# Designing a minibinder for a cyanobacterial serine/threonine kinase

The target is a serine/threonine kinase from Cyanophyceae, possibly just one domain of it.

Target sequence: MSLQREVELKSDAGMDYSKLRDLLKAGKWKEADEETLRVMLAVAKREKEGYLTVEDIDNFPCADLRTIDQLWIKYSDGRFGFSVQKRIYQSLGGTGEYSEKIWEKFGDKVGWRKGSERLLYWMYYSENNITFDKYKAPEGHLPWYYEHLFRGSYWRVSCWVSFGLWCFLSRGDL

Starting binder: GMSFEEFFKEVEEFVKENPNISLEEFGEYQIKPSEVVRENGYKLKDVKKLMRVLEKHGEKLEAQ

Predicted structure:
Amino acid sequence: MSLQREVELKSDAGMDYSKLRDLLKAGKWKEADEETLRVMLAVAKREKEGYLTVEDIDNFPCADLRTIDQLWIKYSDGRFGFSVQKRIYQSLGGTGEYSEKIWEKFGDKVGWRKGSERLLYWMYYSENNITFDKYKAPEGHLPWYYEHLFRGSYWRVSCWVSFGLWCFLSRGDL
Amino acid sequence: GMSFEEFFKEVEEFVKENPNISLEEFGEYQIKPSEVVRENGYKLKDVKKLMRVLEKHGEKLEAQ
Repeated sequence: MSLQREVELKSDAGMDYSKLRDLLKAGKWKEADEETLRVMLAVAKREKEGYLTVEDIDNFPCADLRTIDQLWIKYSDGRFGFSVQKRIYQSLGGTGEYSEKIWEKFGDKVGWRKGSERLLYWMYYSENNITFDKYKAPEGHLPWYYEHLFRGSYWRVSCWVSFGLWCFLSRGDL
Repeated sequence: GMSFEEFFKEVEEFVKENPNISLEEFGEYQIKPSEVVRENGYKLKDVKKLMRVLEKHGEKLEAQ
């Protein structure tokens, strides 16, 4: 019998997570990050829109969320995952009240912010600053592409991306 | 600072009275909602209520 625990690939939405698992196991970090975005859009039934509403974020199935998170944690040796990002946010003083300073510190800590860029703009430029390497990237750096879920047509124009991320990382099941 | 109740009421009334205004135009006309939230540090549950109102308005515009 294997002494290693495998991540159970649970899905309330009927999503097959084997591709994401295999990409993460192979260390194909960029592809795994892109696949994470794809499966989240599919699970939320938002492929056409390309973004999630607040209701989509709140209603995202817990089993799917945990499966994705556990896969990232397992194959990154605990360095990546939504719950890692949540812990970093909380460790910086993140609460149920909005603070731009804490979100700027979060962006710096996870490596999504470059220099003195304002919060609203660093999310537009962060692909060039994303390191798809477990050993070179800071803790919590990946997944990153899923922040595109919060760039809906009017969210992008109104620069609400940080609020969508805040709603997501504040979920009690992370 | 402005209480969330006061701000939320302003946003609700504005979108009702201006059914065809884009949220981008709304931001040019009013203080951007993101800036008001940043300045006042509203609670997550309150910001979600605001986001839902703006999202429903945007959905109406996309359906036209």

Every structure and binding outcome here is computed rather than measured.

## Step 1

Q: Is the binder with Glu24→Gln, Gly41→Lys and Leu44→Tyr predicted to bind the target more strongly?

A: No, it is predicted to bind more weakly, so the starting design remains the baseline. Tyr44, on binder helix 3, hydrogen-bonds to target Asp58 but loses leucine's backbone bond to target Gly96. The binder shifts, and its Arg52 loses a salt bridge to Asp58. The bulky ring may be responsible, though the replacements are not tested separately.

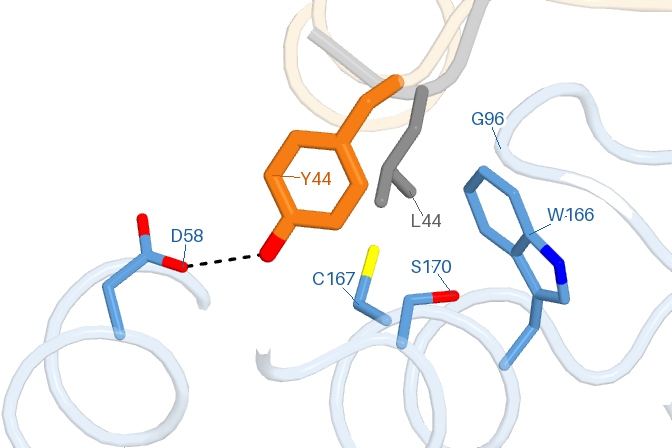
Leu44→Tyr, with the old side chain gray, the new one orange, and target Asp58, Gly96, Trp166, Cys167 and Ser170 blue. In every panel, a dashed line is a polar contact in that particular model; some don't hold up in repeat predictions, and the text doesn't count them.

## Step 2

Q: Would you expect Glu5→Lys, Asn20→Ser and Pro33→Val to help this binder engage the target?

A: Yes, they are predicted to help greatly and become part of the baseline. Positions 5 and 20 make no lasting target contact, and Val33 only grazes target Trp160, where proline rested. Removing proline may steady helix 2, and binder Glu59 gains a salt bridge to target Arg46, but no single replacement can be credited.

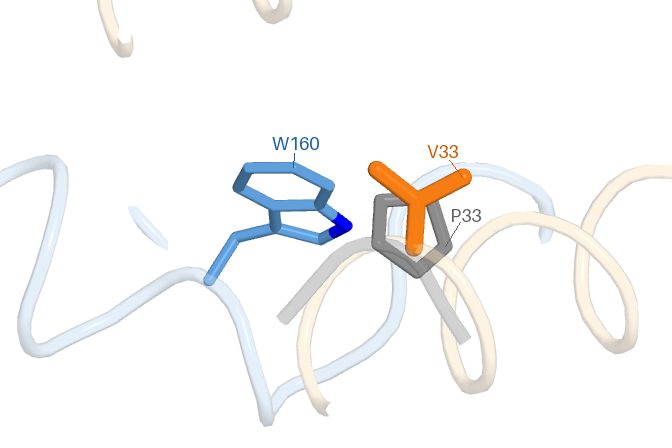
Pro33→Val beside target Trp160.

## Step 3

Q: Is the interaction with the target likely to be reinforced by Lys43→Tyr?

A: No, it is predicted to stay as is, and the baseline stands. This loop position goes from brushing target Glu97 to packing and hydrogen-bonding with it. Binder Val47 meanwhile loses contact with target Phe163, perhaps offsetting the gain.

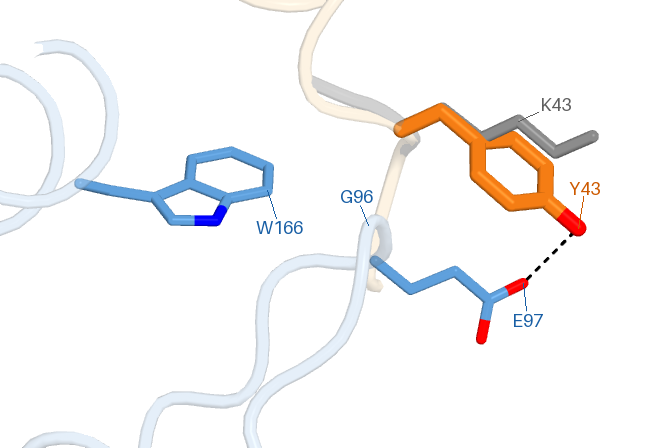
Lys43→Tyr near target Gly96, Glu97 and Trp166.

## Step 4

Q: What happens to binding when the binder carries Ser34→Glu, Val36→Ile and Leu44→Gln?

A: Predicted binding deteriorates, so all are dropped. Gln44 hydrogen-bonds to target Ser170 but gives up target Cys167 and Gly96. Glu34 loses target Cys159, and Ile36 stays clear of the interface. Polar groups may suit these largely nonpolar surroundings poorly.

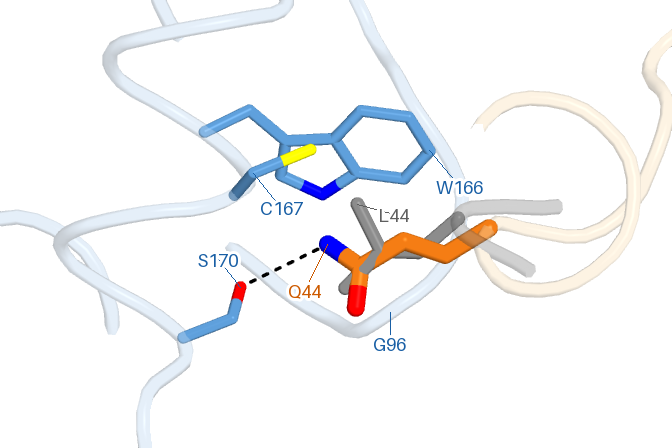
Leu44→Gln with target Gly96, Trp166, Cys167 and Ser170.

## Step 5

Q: Are Leu44→Met, Val47→Tyr and Glu55→Lys likely to strengthen binding?

A: No, they are predicted to weaken it greatly and are discarded. No reliable bound arrangement emerges. In the baseline, Val47 nestles against target Phe163 and Trp166, where tyrosine may not fit. Binder Glu55 pairs with target Arg156, which lysine could repel.

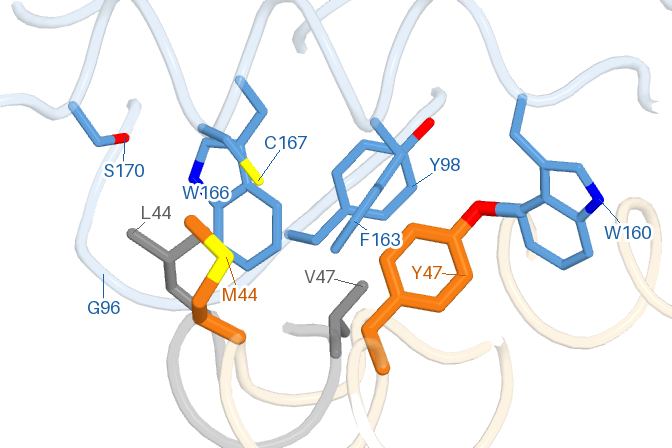
Leu44→Met and Val47→Tyr near target Phe163, Trp166 and Cys167.

## Step 6

Q: Is the Gln30→Arg, Glu55→Gln and Glu62→Asp variant predicted to bind more strongly?

A: No, it is predicted to bind more weakly, and the baseline holds. All three positions lose contact with target Trp155, plausibly a shared cost. Neutral Gln55 also forfeits the salt bridge to target Arg156, and the shorter Asp62 has no lasting partner.

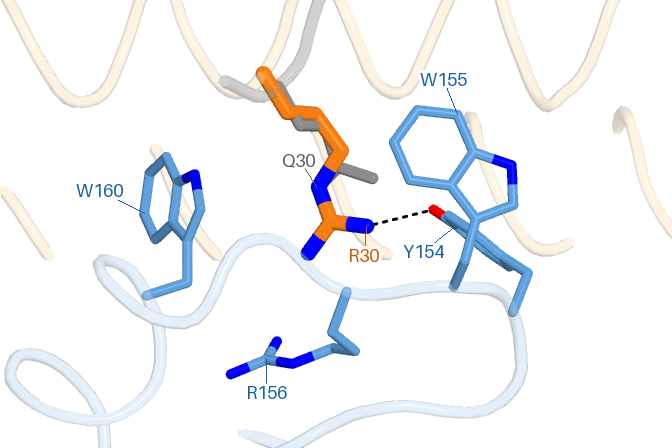
Gln30→Arg near target Trp155 and Trp160.

## Step 7

Q: Would you expect Arg38→Met, Gly41→Asp and Val47→Asn to help engagement?

A: No, they are predicted to hinder it severely and are dropped. Met38 leaves target Tyr98, Cys159 and Phe163 for target Glu100 and Leu120. Polar Asn47 also loses Phe163, while Asp41 remains peripheral. Uncovering that aromatic ring from two sides may be costly.

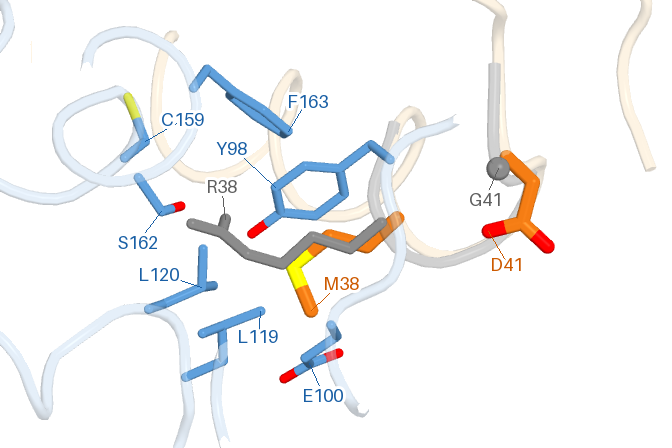
Arg38→Met and Gly41→Asp near target Tyr98, Glu100, Leu120 and Phe163.

## Step 8

Q: Is the interaction likely to be reinforced by Glu55→Leu?

A: No, it is predicted to be badly undermined, so the binder keeps Glu55. On helix 3, this glutamate hydrogen-bonds to the backbone of target Val54 and pairs with target Arg156. Leucine lies against target Tyr51 and Thr53 but can form neither bond. As a lone replacement, it suggests that packing cannot substitute for polar bonding here.

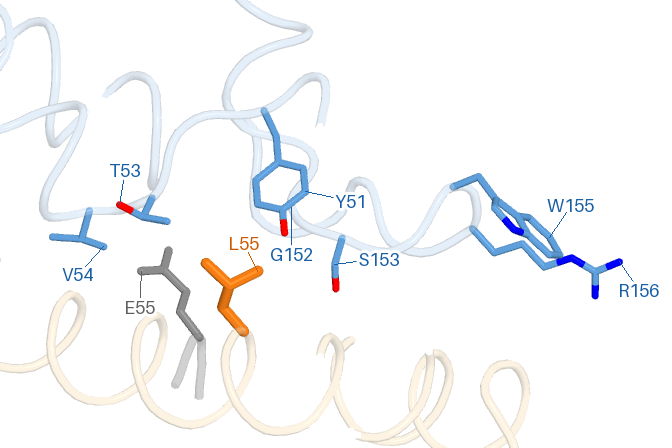
Glu55→Leu with target Tyr51, Thr53, Val54 and Arg156.

## Step 9

Q: What happens to binding with Val47→Asp, Glu55→Lys and Glu59→Leu?

A: Predicted binding deteriorates sharply, and nothing is kept. The model cannot place the binder dependably. Asp47 would put a charge against target Phe163 and Trp166, while the other replacements remove the acidic partners of target Arg156 and Arg46.

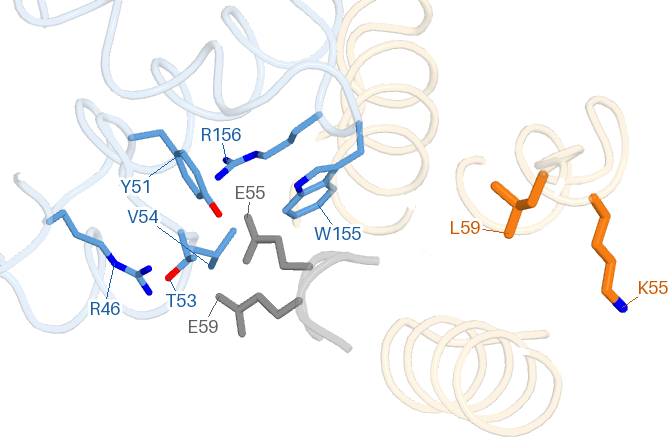
Glu55→Lys and Glu59→Leu, laid onto the baseline's pose, near target Arg46, Val54 and Arg156.

## Step 10

Q: Are Gly27→Glu, Leu44→Val and Glu59→Lys likely to strengthen binding?

A: No, the predicted effect is neutral, and the baseline stays. Val44 retains leucine's contacts with target Gly96, Trp166 and Cys167, and Glu27 leans on target Val157. Lys59 loses the salt bridge to target Arg46, suggesting that this pair is dispensable or compensated.

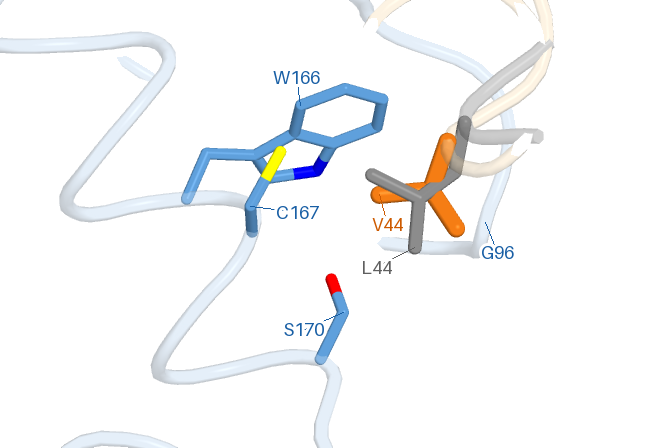
Leu44→Val with target Gly96, Trp166, Cys167 and Ser170.

## Step 11

Q: Is the Phe26→Val, Leu44→Ile and Glu55→Gln variant predicted to bind more strongly?

A: No, it is predicted to bind much more weakly and is set aside. Val26 still meets target Trp155, and Ile44 keeps leucine's partners. Gln55 preserves the bond to target Val54 but again loses target Arg156. The missing charge is a plausible cause, although shrinking Phe26 may contribute.

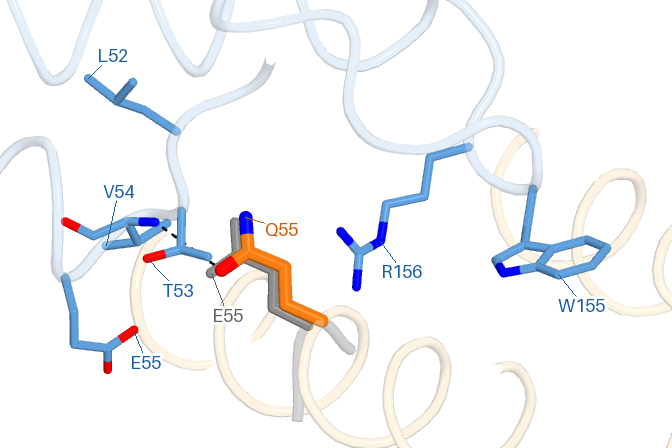
Glu55→Gln near target Thr53, Val54, Trp155 and Arg156.

## Step 12

Q: Would you expect Phe26→Asn, Met51→Val and Arg52→Tyr to help engagement?

A: No, they are predicted to hinder it greatly and are discarded. No trustworthy complex forms in the model. In the baseline, Phe26 contacts target Trp155, Met51 spans target Val54, Trp160 and Phe163, and Arg52 pairs with target Asp58. Lost nonpolar surface, reach or charge could each matter.

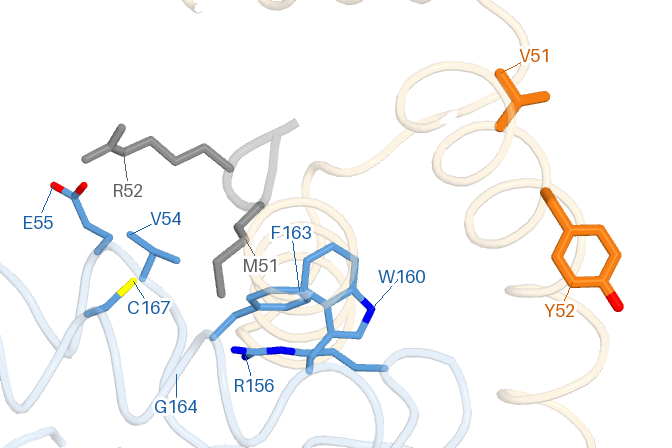
Met51→Val and Arg52→Tyr, laid onto the baseline's pose, near target Val54, Trp160 and Phe163.

## Step 13

Q: Is the interaction likely to be reinforced by Arg38→His?

A: No, it is predicted to remain as is, so Arg38 stays. Histidine loses the hydrogen bond to target Cys159's backbone but still sits against target Tyr98 and Phe163. Since Met38 lost both rings, this packing may matter more than the bond.

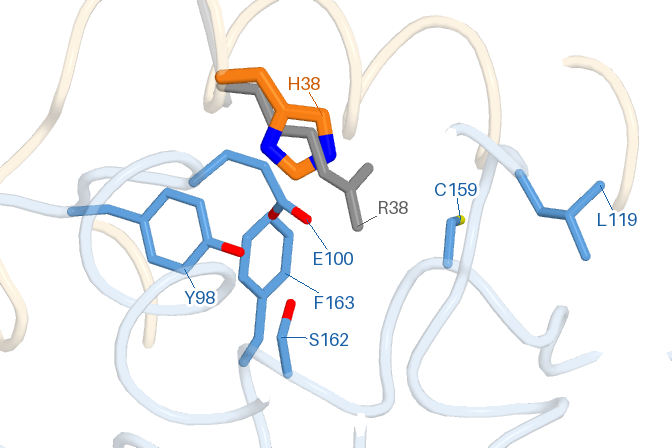
Arg38→His with target Tyr98, Cys159 and Phe163.

## Step 14

Q: What happens to binding with Leu23→Met, Glu24→Ala and Lys48→Leu?

A: Predicted binding deteriorates greatly, leaving the baseline in place. The binder's placement becomes too uncertain to assign contacts. Leucine cannot reproduce Lys48's salt bridge to target Asp58, and the two helix 2 replacements may disturb packing on target Tyr154.

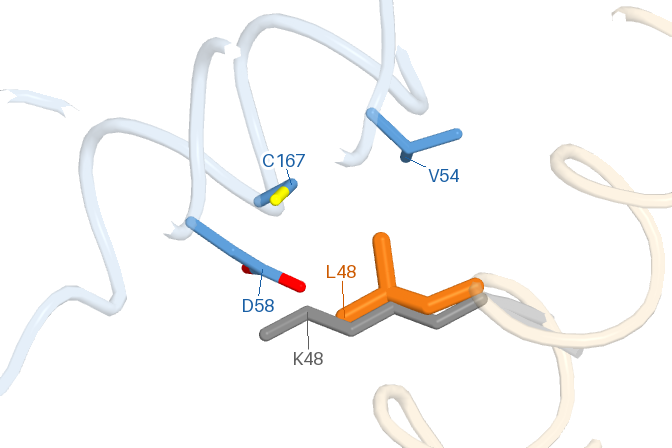
Lys48→Leu near target Val54, Asp58 and Cys167.

## Step 15

Q: Are Gly27→Ile, Val37→Thr and Leu54→Gln likely to strengthen binding?

A: No, they are predicted to be neutral and are not kept. Ile27 settles against target Val157, and Thr37, shaped like valine, keeps target Phe163. Gln54 loses target Trp160, so gains and losses may cancel.

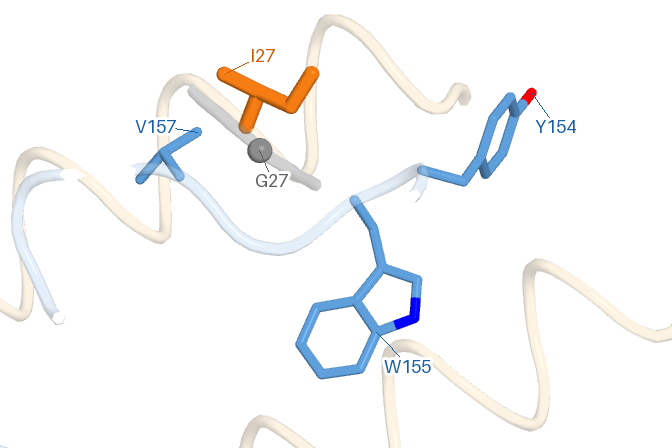
Gly27→Ile near target Tyr154, Trp155 and Val157.

## Step 16

Q: Is the Gln30→Met variant predicted to bind more strongly?

A: Yes, it is predicted to bind more strongly and becomes the baseline. Like glutamine, methionine reaches from helix 2 to target Trp155 and Trp160. A hydrogen bond to Trp155's backbone gives way to one from its own backbone to Trp160. A flexible nonpolar chain probably suits these rings better than an amide or the arginine tried earlier.

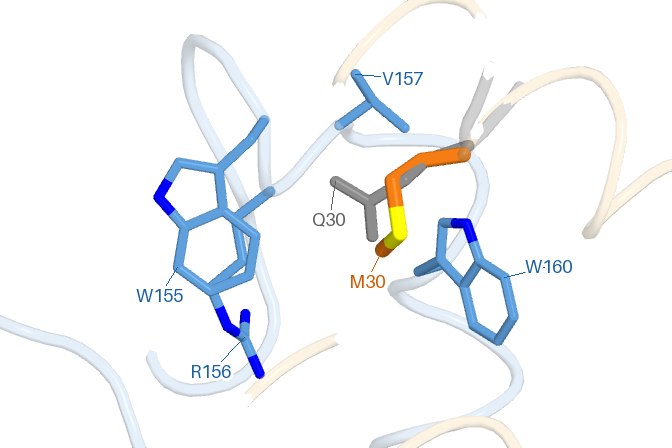
Gln30→Met with target Trp155 and Trp160.

## Step 17

Q: Would you expect Leu23→Glu, Val47→Ile and Lys48→Ile to help engagement?

A: No, they are predicted to hinder it and are dropped. Ile47 adds contact with target Tyr98, and Glu23 keeps target Tyr154 and Trp155, though it brings charge to those rings. Ile48 retains target Val54 and Cys167 but loses the Asp58 salt bridge, a likely contributor.

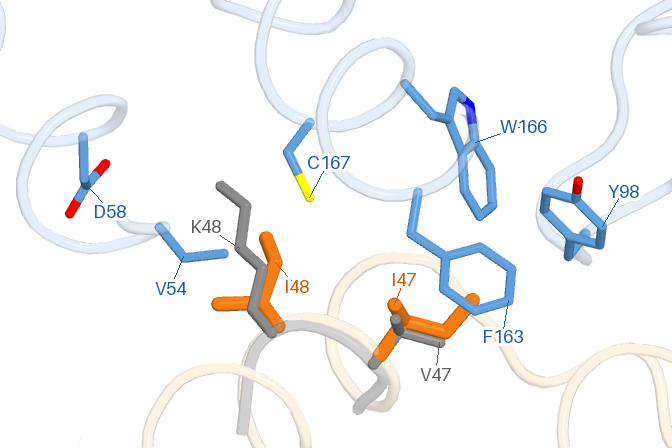
Lys48→Ile and Val47→Ile near target Asp58, Tyr98, Phe163 and Trp166.

## Step 18

Q: Is the interaction likely to be reinforced by Val15→Ile?

A: No, it is predicted to stay level, and the baseline is unchanged. Neither side chain, on binder helix 1, makes lasting contact with the target.

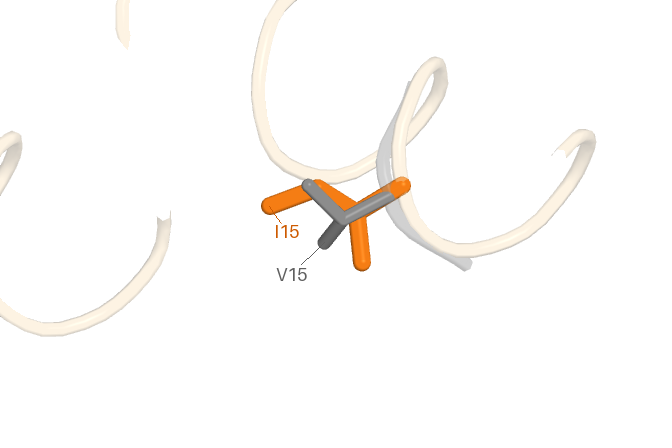
Val15→Ile, with no target residue close enough to draw.

## Step 19

Q: What happens to binding with Phe7→Leu, Val47→Leu and Val53→Ala?

A: Predicted binding improves, and all three join the baseline. Only position 47 touches the target, keeping its partners Phe163 and Trp166. Leucine may fill that space better and favors helices more than valine does. However, the contacts do not explain the gain, and the other replacements could act indirectly.

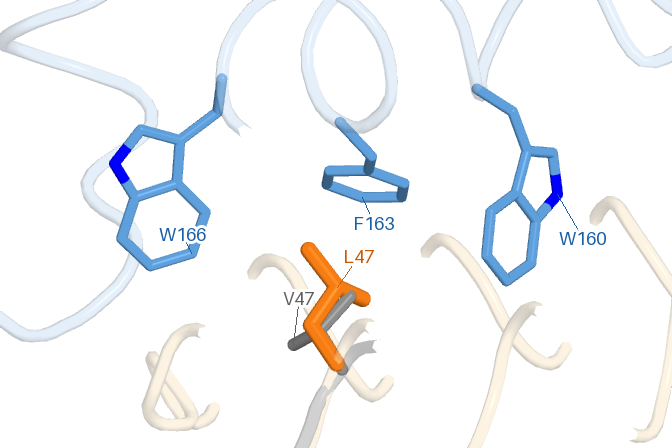
Val47→Leu with target Trp160, Phe163 and Trp166.

## What this target wants

The best design combines steps 2, 16 and 19. It is predicted to bind far better than the start, with a confidently modelled interface.

Final binder: GMSFKELFKEVEEFVKENPSISLEEFGEYMIKVSEVVRENGYKLKDLKKLMRALEKHGEKLEAQ

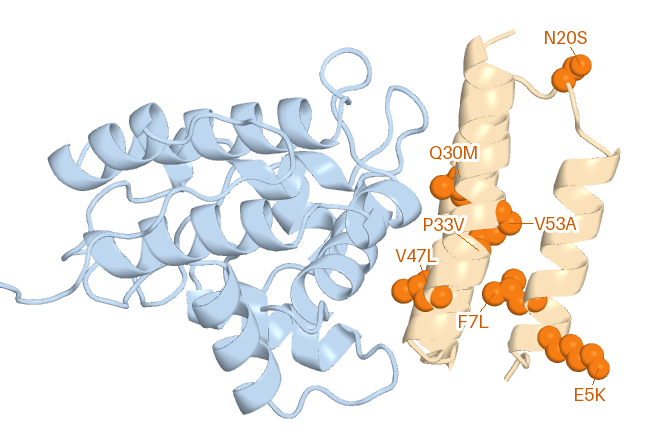
The final complex, with the target pale blue, the binder pale orange and side chains that differ from the start as orange spheres.

The predictions favor nonpolar cover for the target's aromatic residues. Binder Leu23, Phe26 and Met30 meet target Trp155, while Met30 and Met51 meet target Trp160. Binder Leu44 and Leu47 cover target Trp166, with Leu47 and Met51 also on target Phe163. Binder position 38 appears to need a side chain that lies against Phe163, as arginine and histidine do.

Around this patch, they favor binder Lys48 and Arg52 opposite target Asp58, and binder Glu55 bonding to the backbone of target Val54. Every variant lacking Glu55 fares worse, although its salt bridge to target Arg156 is not seen in the final model.

The predictions argue against leucine at 55 and, less firmly because those replacements came in groups, against nonpolar residues at 48, polar or aromatic residues at 44 and 47, and a return to proline at 33.